Shaping a minibinder against a response regulator receiver domain

The target is a response regulator receiver domain protein from Bacteriovorax sp. BSW11_IV. Its site combines a helical face, where hydrophobic side chains lie among charged ones, with neighboring loops. The binder has 94 residues and meets the site with its third and fourth helices.

Target sequence: MRQGPALMKKIYFIERDRFLREFYEGFGKKYGVECYTDDSGIESTYIIKDMAPDVISLDVKTAIEVGLDEMMNVLNEEVISQIPVVLIQNPDEDLPEVLAKRAKKVLVRPLAIERLIDDLLE

Starting binder: HLSIEELEKILKEIEEVDEEVAKLFEEFKEAFKEYIENFGGDEEELEFLEKFYKIFQRVFNEFREDGDPELAESLKNILQQIIAYLKEMIEKAQ

Every structure and binding outcome here comes from prediction, and nothing was measured. Mutations are always in the binder, and each mutant is built on and compared with the current lead, initially the starting binder.

In helix 3, F48 rests against target K30 and Y31, and V59 against target F19. In the model, does F48Y+V59A tighten or loosen the complex? It tightens it, and both mutations carry forward. Y48 keeps K30 but leaves Y31, while the smaller A59 still reaches F19. These contacts do not explain the gain.

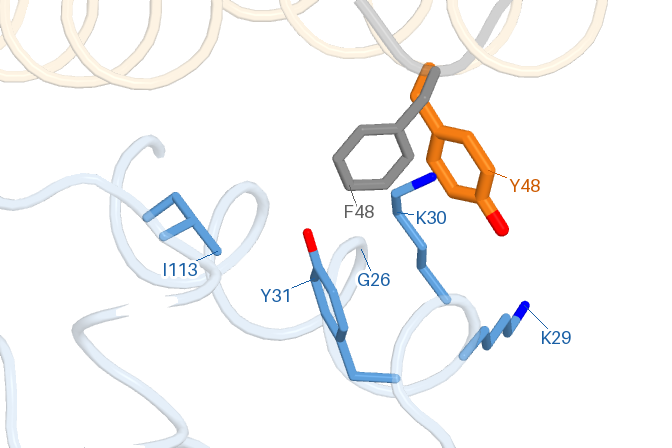
F48Y near target K30 and Y31, with the old side chain gray, the new one orange and target residues blue. The close-ups each come from a single predicted structure, whose polar contacts are dashed; the text goes by what most predictions agree on, which may be fewer bonds.

A59 and helix 4's I78 both touch target F19. If we introduce A59E+I78L, does predicted binding go down? Yes, sharply, and no reliable bound arrangement emerges. A plausible cause is the cost of placing a charged glutamate against a hydrophobic ring, though this pair cannot separate the two changes.

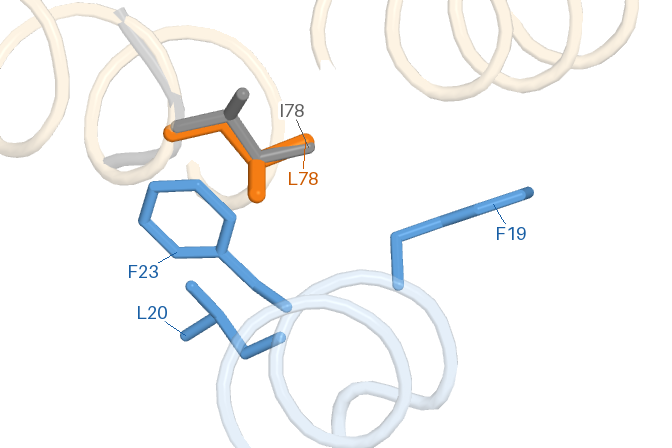
I78L laid onto the earlier design's pose, near target F19, L20 and F23.

I55 lies across target F19, E22 and F23, E62 forms a salt bridge with target R18, and I78 touches F19. What does I55H+E62Q+I78M do to predicted affinity? It lowers it greatly, leaving the binder's placement uncertain. Histidine brings polarity to a greasy patch and glutamine removes a charge, so either could contribute, as could the methionine.

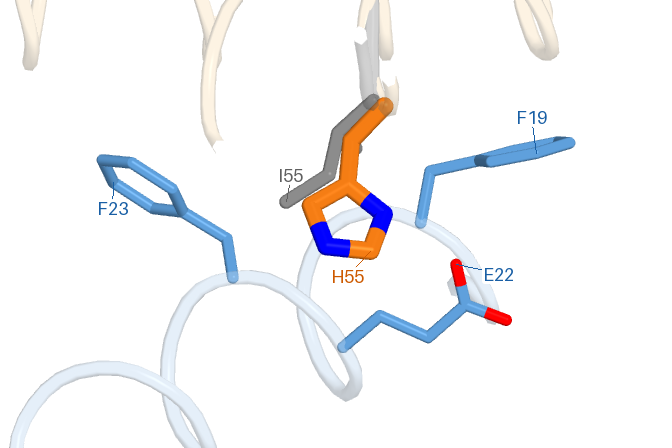
I55H near target F19, E22 and F23.

In helix 4, Q80 grazes target P110, and Y85 leans on target F27 and K30. Any effect of Q80R+Y85F on modelled binding? Essentially none, so the current lead stays. R80 settles against P110, F85 contacts K30 and I113, and binder E88 gains hydrogen bonds to target Y31 and the E114 backbone. Added contacts need not add up to an advantage.

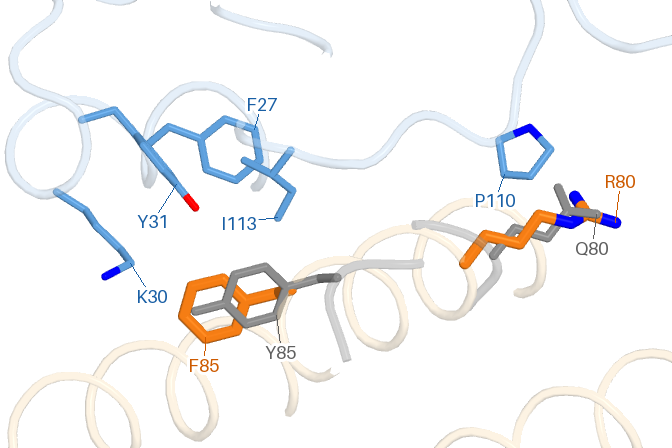
Y85F and Q80R near target F27, K30 and P110.

F52 contacts target F23 and F27, R58 pairs with target E22, and E73 skims target K61 and N90. How does F52V+R58W+E73Y change predicted affinity? It probably lowers it. V52 keeps both partners, W58 lies on F19 and E22, and Y73 packs against K61 and hydrogen-bonds to N90. Losing the salt bridge, along with binder I55's contact with F19, may outweigh these additions.

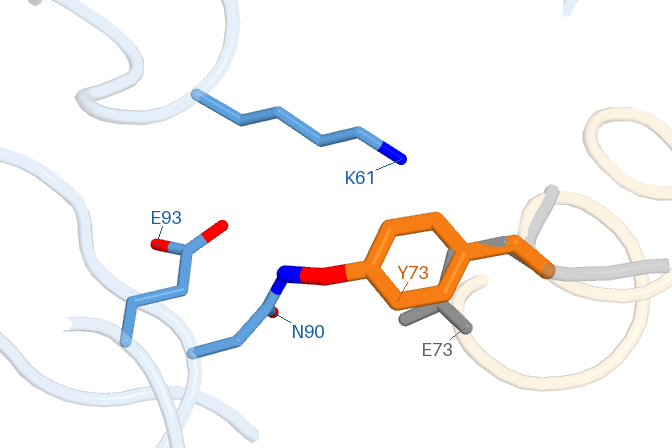
E73Y near target K61, N90 and E93.

A84 sits against target A112, and K92 forms a salt bridge with target E114. What change in binding is predicted for A84G+K92N? Negligible, and neither mutation is kept. Both new residues only brush their partners, while binder Q80 moves onto target P110. The K92 bridge appears dispensable in this setting.

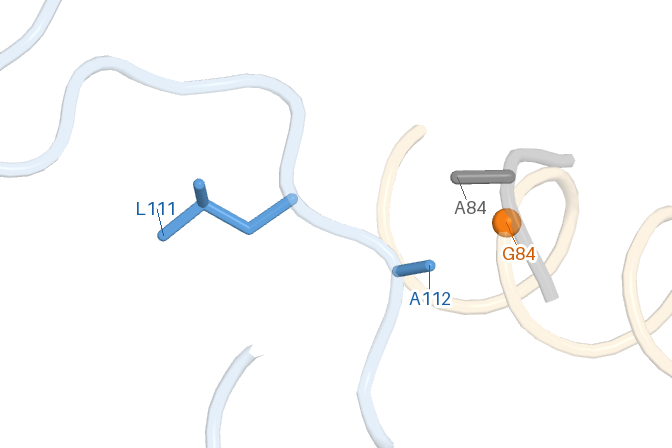
A84G near target L111 and A112.

A59 and L71 both touch target F19, while Y85 contacts target F27 and K30. Does A59F+L71M+Y85W tighten or loosen the modelled complex? It loosens it. F59 spreads over R18, F19 and E22, but M71 and W85 make only glancing contacts. Binder F56 and L75 reach F19, while F52 loses F27 and Q81 loses F23. The larger rings may shift the binder off that aromatic pair.

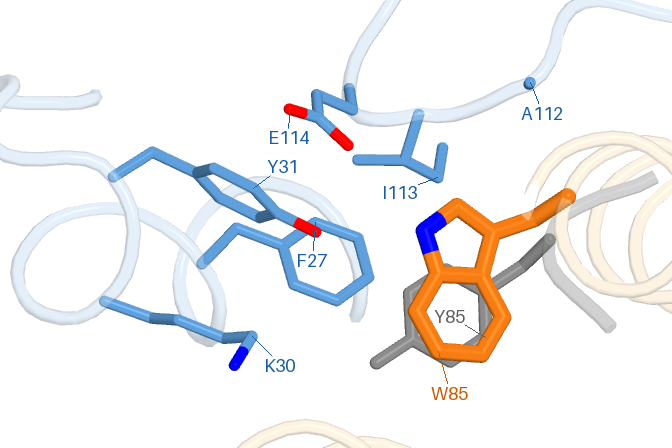
Y85W near target F27, K30, Y31 and I113.

I55 covers target F19, E22 and F23, R58 bridges to E22, and E73 lightly touches target K61 and N90. With I55F+R58H+E73L, does predicted binding drop? Yes, steeply, and the model finds no convincing complex. Phenylalanine may crowd position 55, and histidine, shorter and mostly uncharged, is a poor substitute for arginine opposite a glutamate.

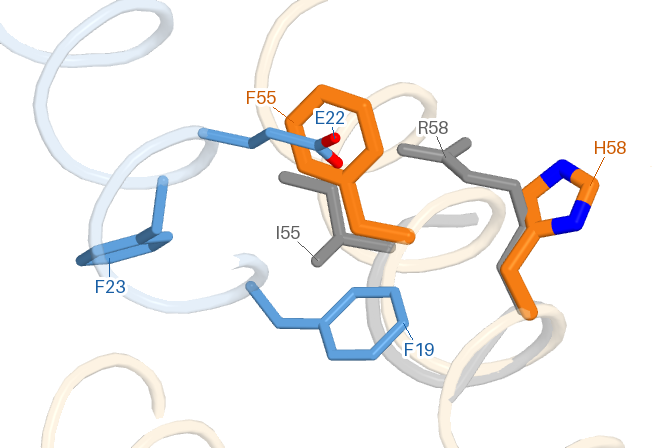
I55F and R58H near target F19, E22 and F23.

E45 pairs with target K30, L71 touches target F19, and I82 touches target F23. What should E45D+L71R+I82V do to affinity? It is predicted to lower it. D45 preserves the bridge, but V82 loses steady contact. R71 still reaches F19, yet both it and binder R58 now sit near the positive target R18. Repulsion and lost packing may outweigh a new bridge from binder E70 to target K61.

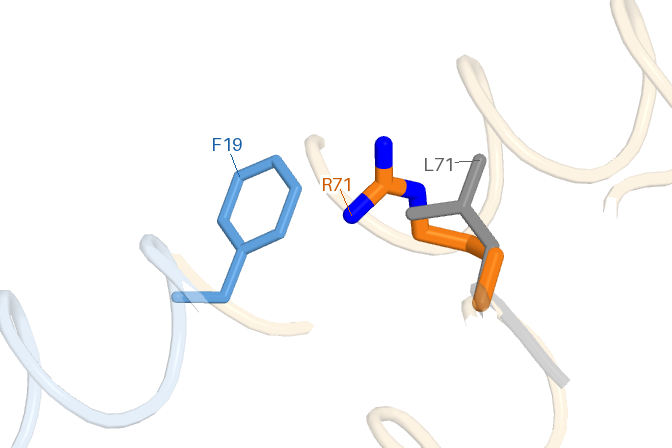
L71R near target F19.

A59 faces target F19, and E73 skirts target K61 and N90. What about A59E+E73N and predicted binding? It is badly impaired, with no dependable docking. A59E has now accompanied this result with two different partners, strengthening the suspicion that a carboxylate is unwelcome beside F19.

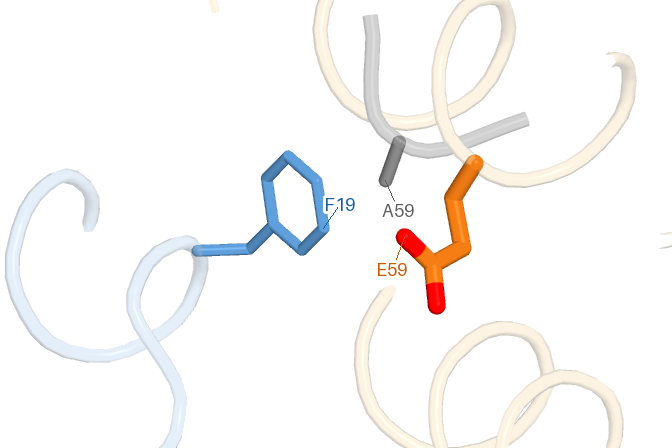
A59E near target F19.

Y48 rests on target K30, I78 on target F19, and Q81 on target F23. How does Y48F+I78L+Q81I change predicted affinity? It probably raises it, and this mutant becomes the current lead. F48 reaches F23, K30 and I113, L78 moves onto L20 and F23, and I81 spans F23 and I113. Binder Y85 gains a hydrogen bond to K30, though F52 loses F27. Surrounding F23 with nonpolar side chains plausibly helps. The result also points to A59E as the trouble in its earlier pairing with I78L.

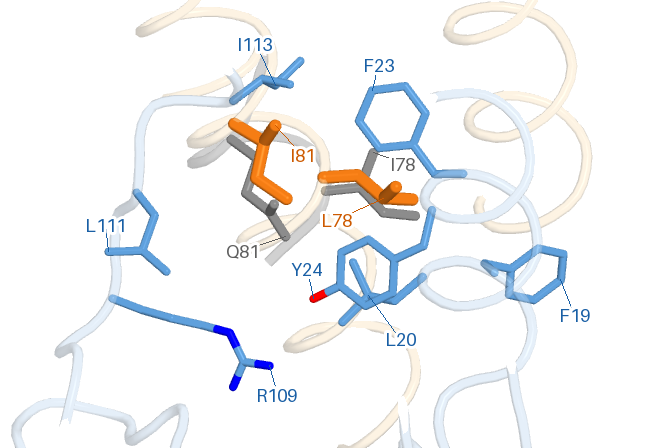
Q81I and I78L near target F19, L20, F23 and I113.

E45 bridges to target K30, E47 has no lasting target contact, and E88 lies near the like-charged target E114. What verdict describes the expected binding change for E45A+E47Y+E88V? Decline. A45 and Y47 make no steady contact, and V88 only brushes A112 and E114. Binder E44 takes over the K30 bridge, but Y85 loses its hydrogen bond, and both F48 and Y85 leave target I113. Those losses may cost more than removing the repulsion saves.

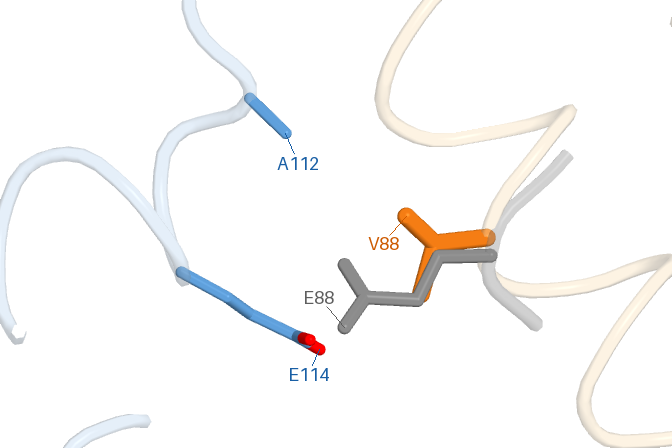
E88V near target A112 and E114.

R58 pairs with target E22, L71 contacts target F19, and Q80 contacts target P110. Is the computed complex tighter or looser with R58I+L71M+Q80N? Looser. M71 and N80 keep their partners, while I58 trades the salt bridge for contact with F19. That trade is the likeliest cause, since every replacement of R58 so far has come with a loss.

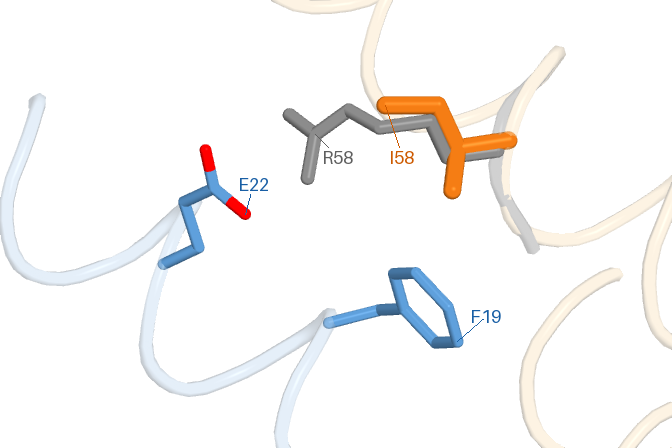
R58I near target F19 and E22.

E45 pairs with target K30, F48 touches target F23, K30 and I113, and L71 touches target F19. If we make E45Y+F48Y+L71F, does predicted binding go down? Yes, by a wide margin. Y45 makes no steady contact, Y48 swaps F23 for F27, and F71 stays on F19. Binder Y85 again loses its K30 hydrogen bond and I113 contact. Since Y48 once belonged to an improved design, the disruption around K30 is a more persuasive explanation than that tyrosine alone.

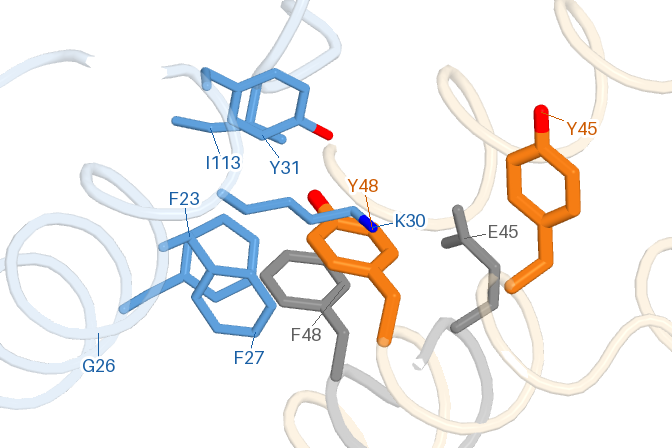
F48Y and E45Y near target F23, F27, K30 and I113.

K51 sits near the like-charged target K29, I55 covers target F19, E22 and F23, and A84 touches target A112. What does K51F+I55L+A84V do to computed affinity? It raises it, and all three mutations carry forward. F51 lies over F23 and G26, where glycine's lack of a side chain leaves room for a ring. L55 keeps the same partners, V84 adds P110, and binder E88 and M89 pack against target E114. Relieved repulsion and broader nonpolar contact probably share the credit.

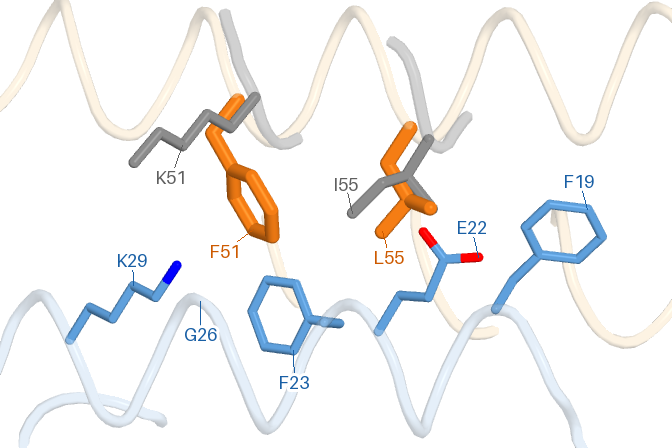
I55L and K51F near target F19, F23, G26 and K29.

E44 grazes target K30, L55 covers target F19, E22 and F23, and L78 contacts target L20 and F23. And E44L+L55F+L78M, for predicted binding? It is severely impaired. L44 makes no steady contact, F55 retains only E22, and M78 merely skims F19 and L20. Contacts with target P110 and E114 also fall away. Losing both leucines' fit against F23 may unseat the wider interface.

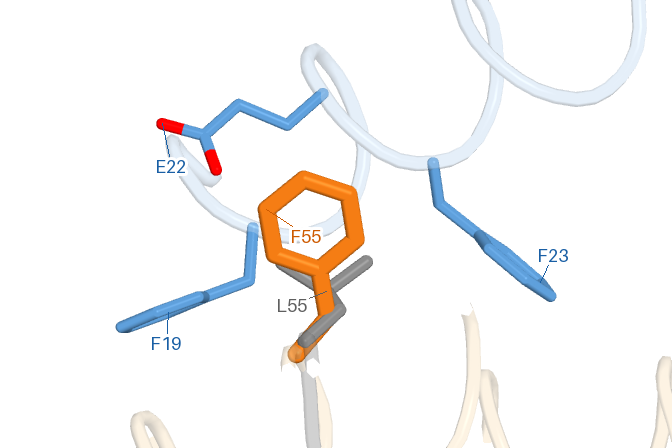
L55F near target F19, E22 and F23.

The best design overall is the lead that gained K51F+I55L+A84V. Relative to the start it carries K51F+I55L+V59A+I78L+Q81I+A84V, with position 48 back at phenylalanine. It is predicted to bind far better than the starting binder, through a confidently modelled interface.

Final binder: HLSIEELEKILKEIEEVDEEVAKLFEEFKEAFKEYIENFGGDEEELEFLEFFYKLFQRAFNEFREDGDPELAESLKNLLQIIIVYLKEMIEKAQ

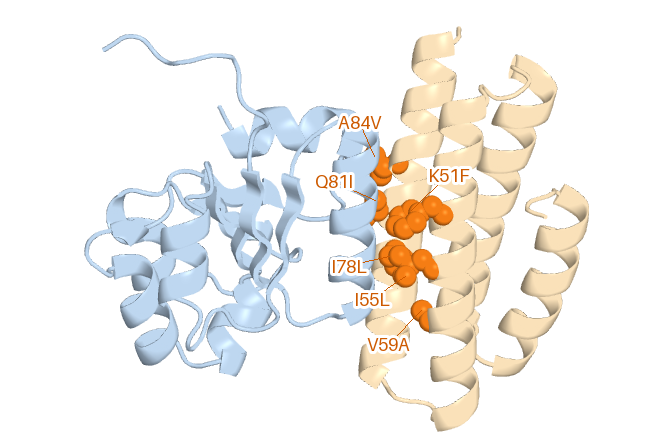
The whole final complex, with the target pale blue, the binder pale orange and side chains that differ from the start as orange spheres.

The predictions favor a close-fitting hydrophobic center, although no mutation was tried alone. Target F23 is best surrounded by aromatic rings at binder positions 48, 51 and 52 and aliphatic side chains at 55, 78 and 81. Target F19 suits leucines at 55 and 71 with a small nonpolar residue at 59. Binder V84 extends the packing to target P110 and A112, and Y85 links target K30 with I113.

Around that center, the models favor complementary charges: binder E45 with target K30, R58 with target E22, and E62 with target R18. The K92 bridge seems less important. They disfavor glutamate at 59, histidine or phenylalanine at 55, methionine at 78, a positive charge at 71, and giving up R58 or E45 for extra hydrophobic surface.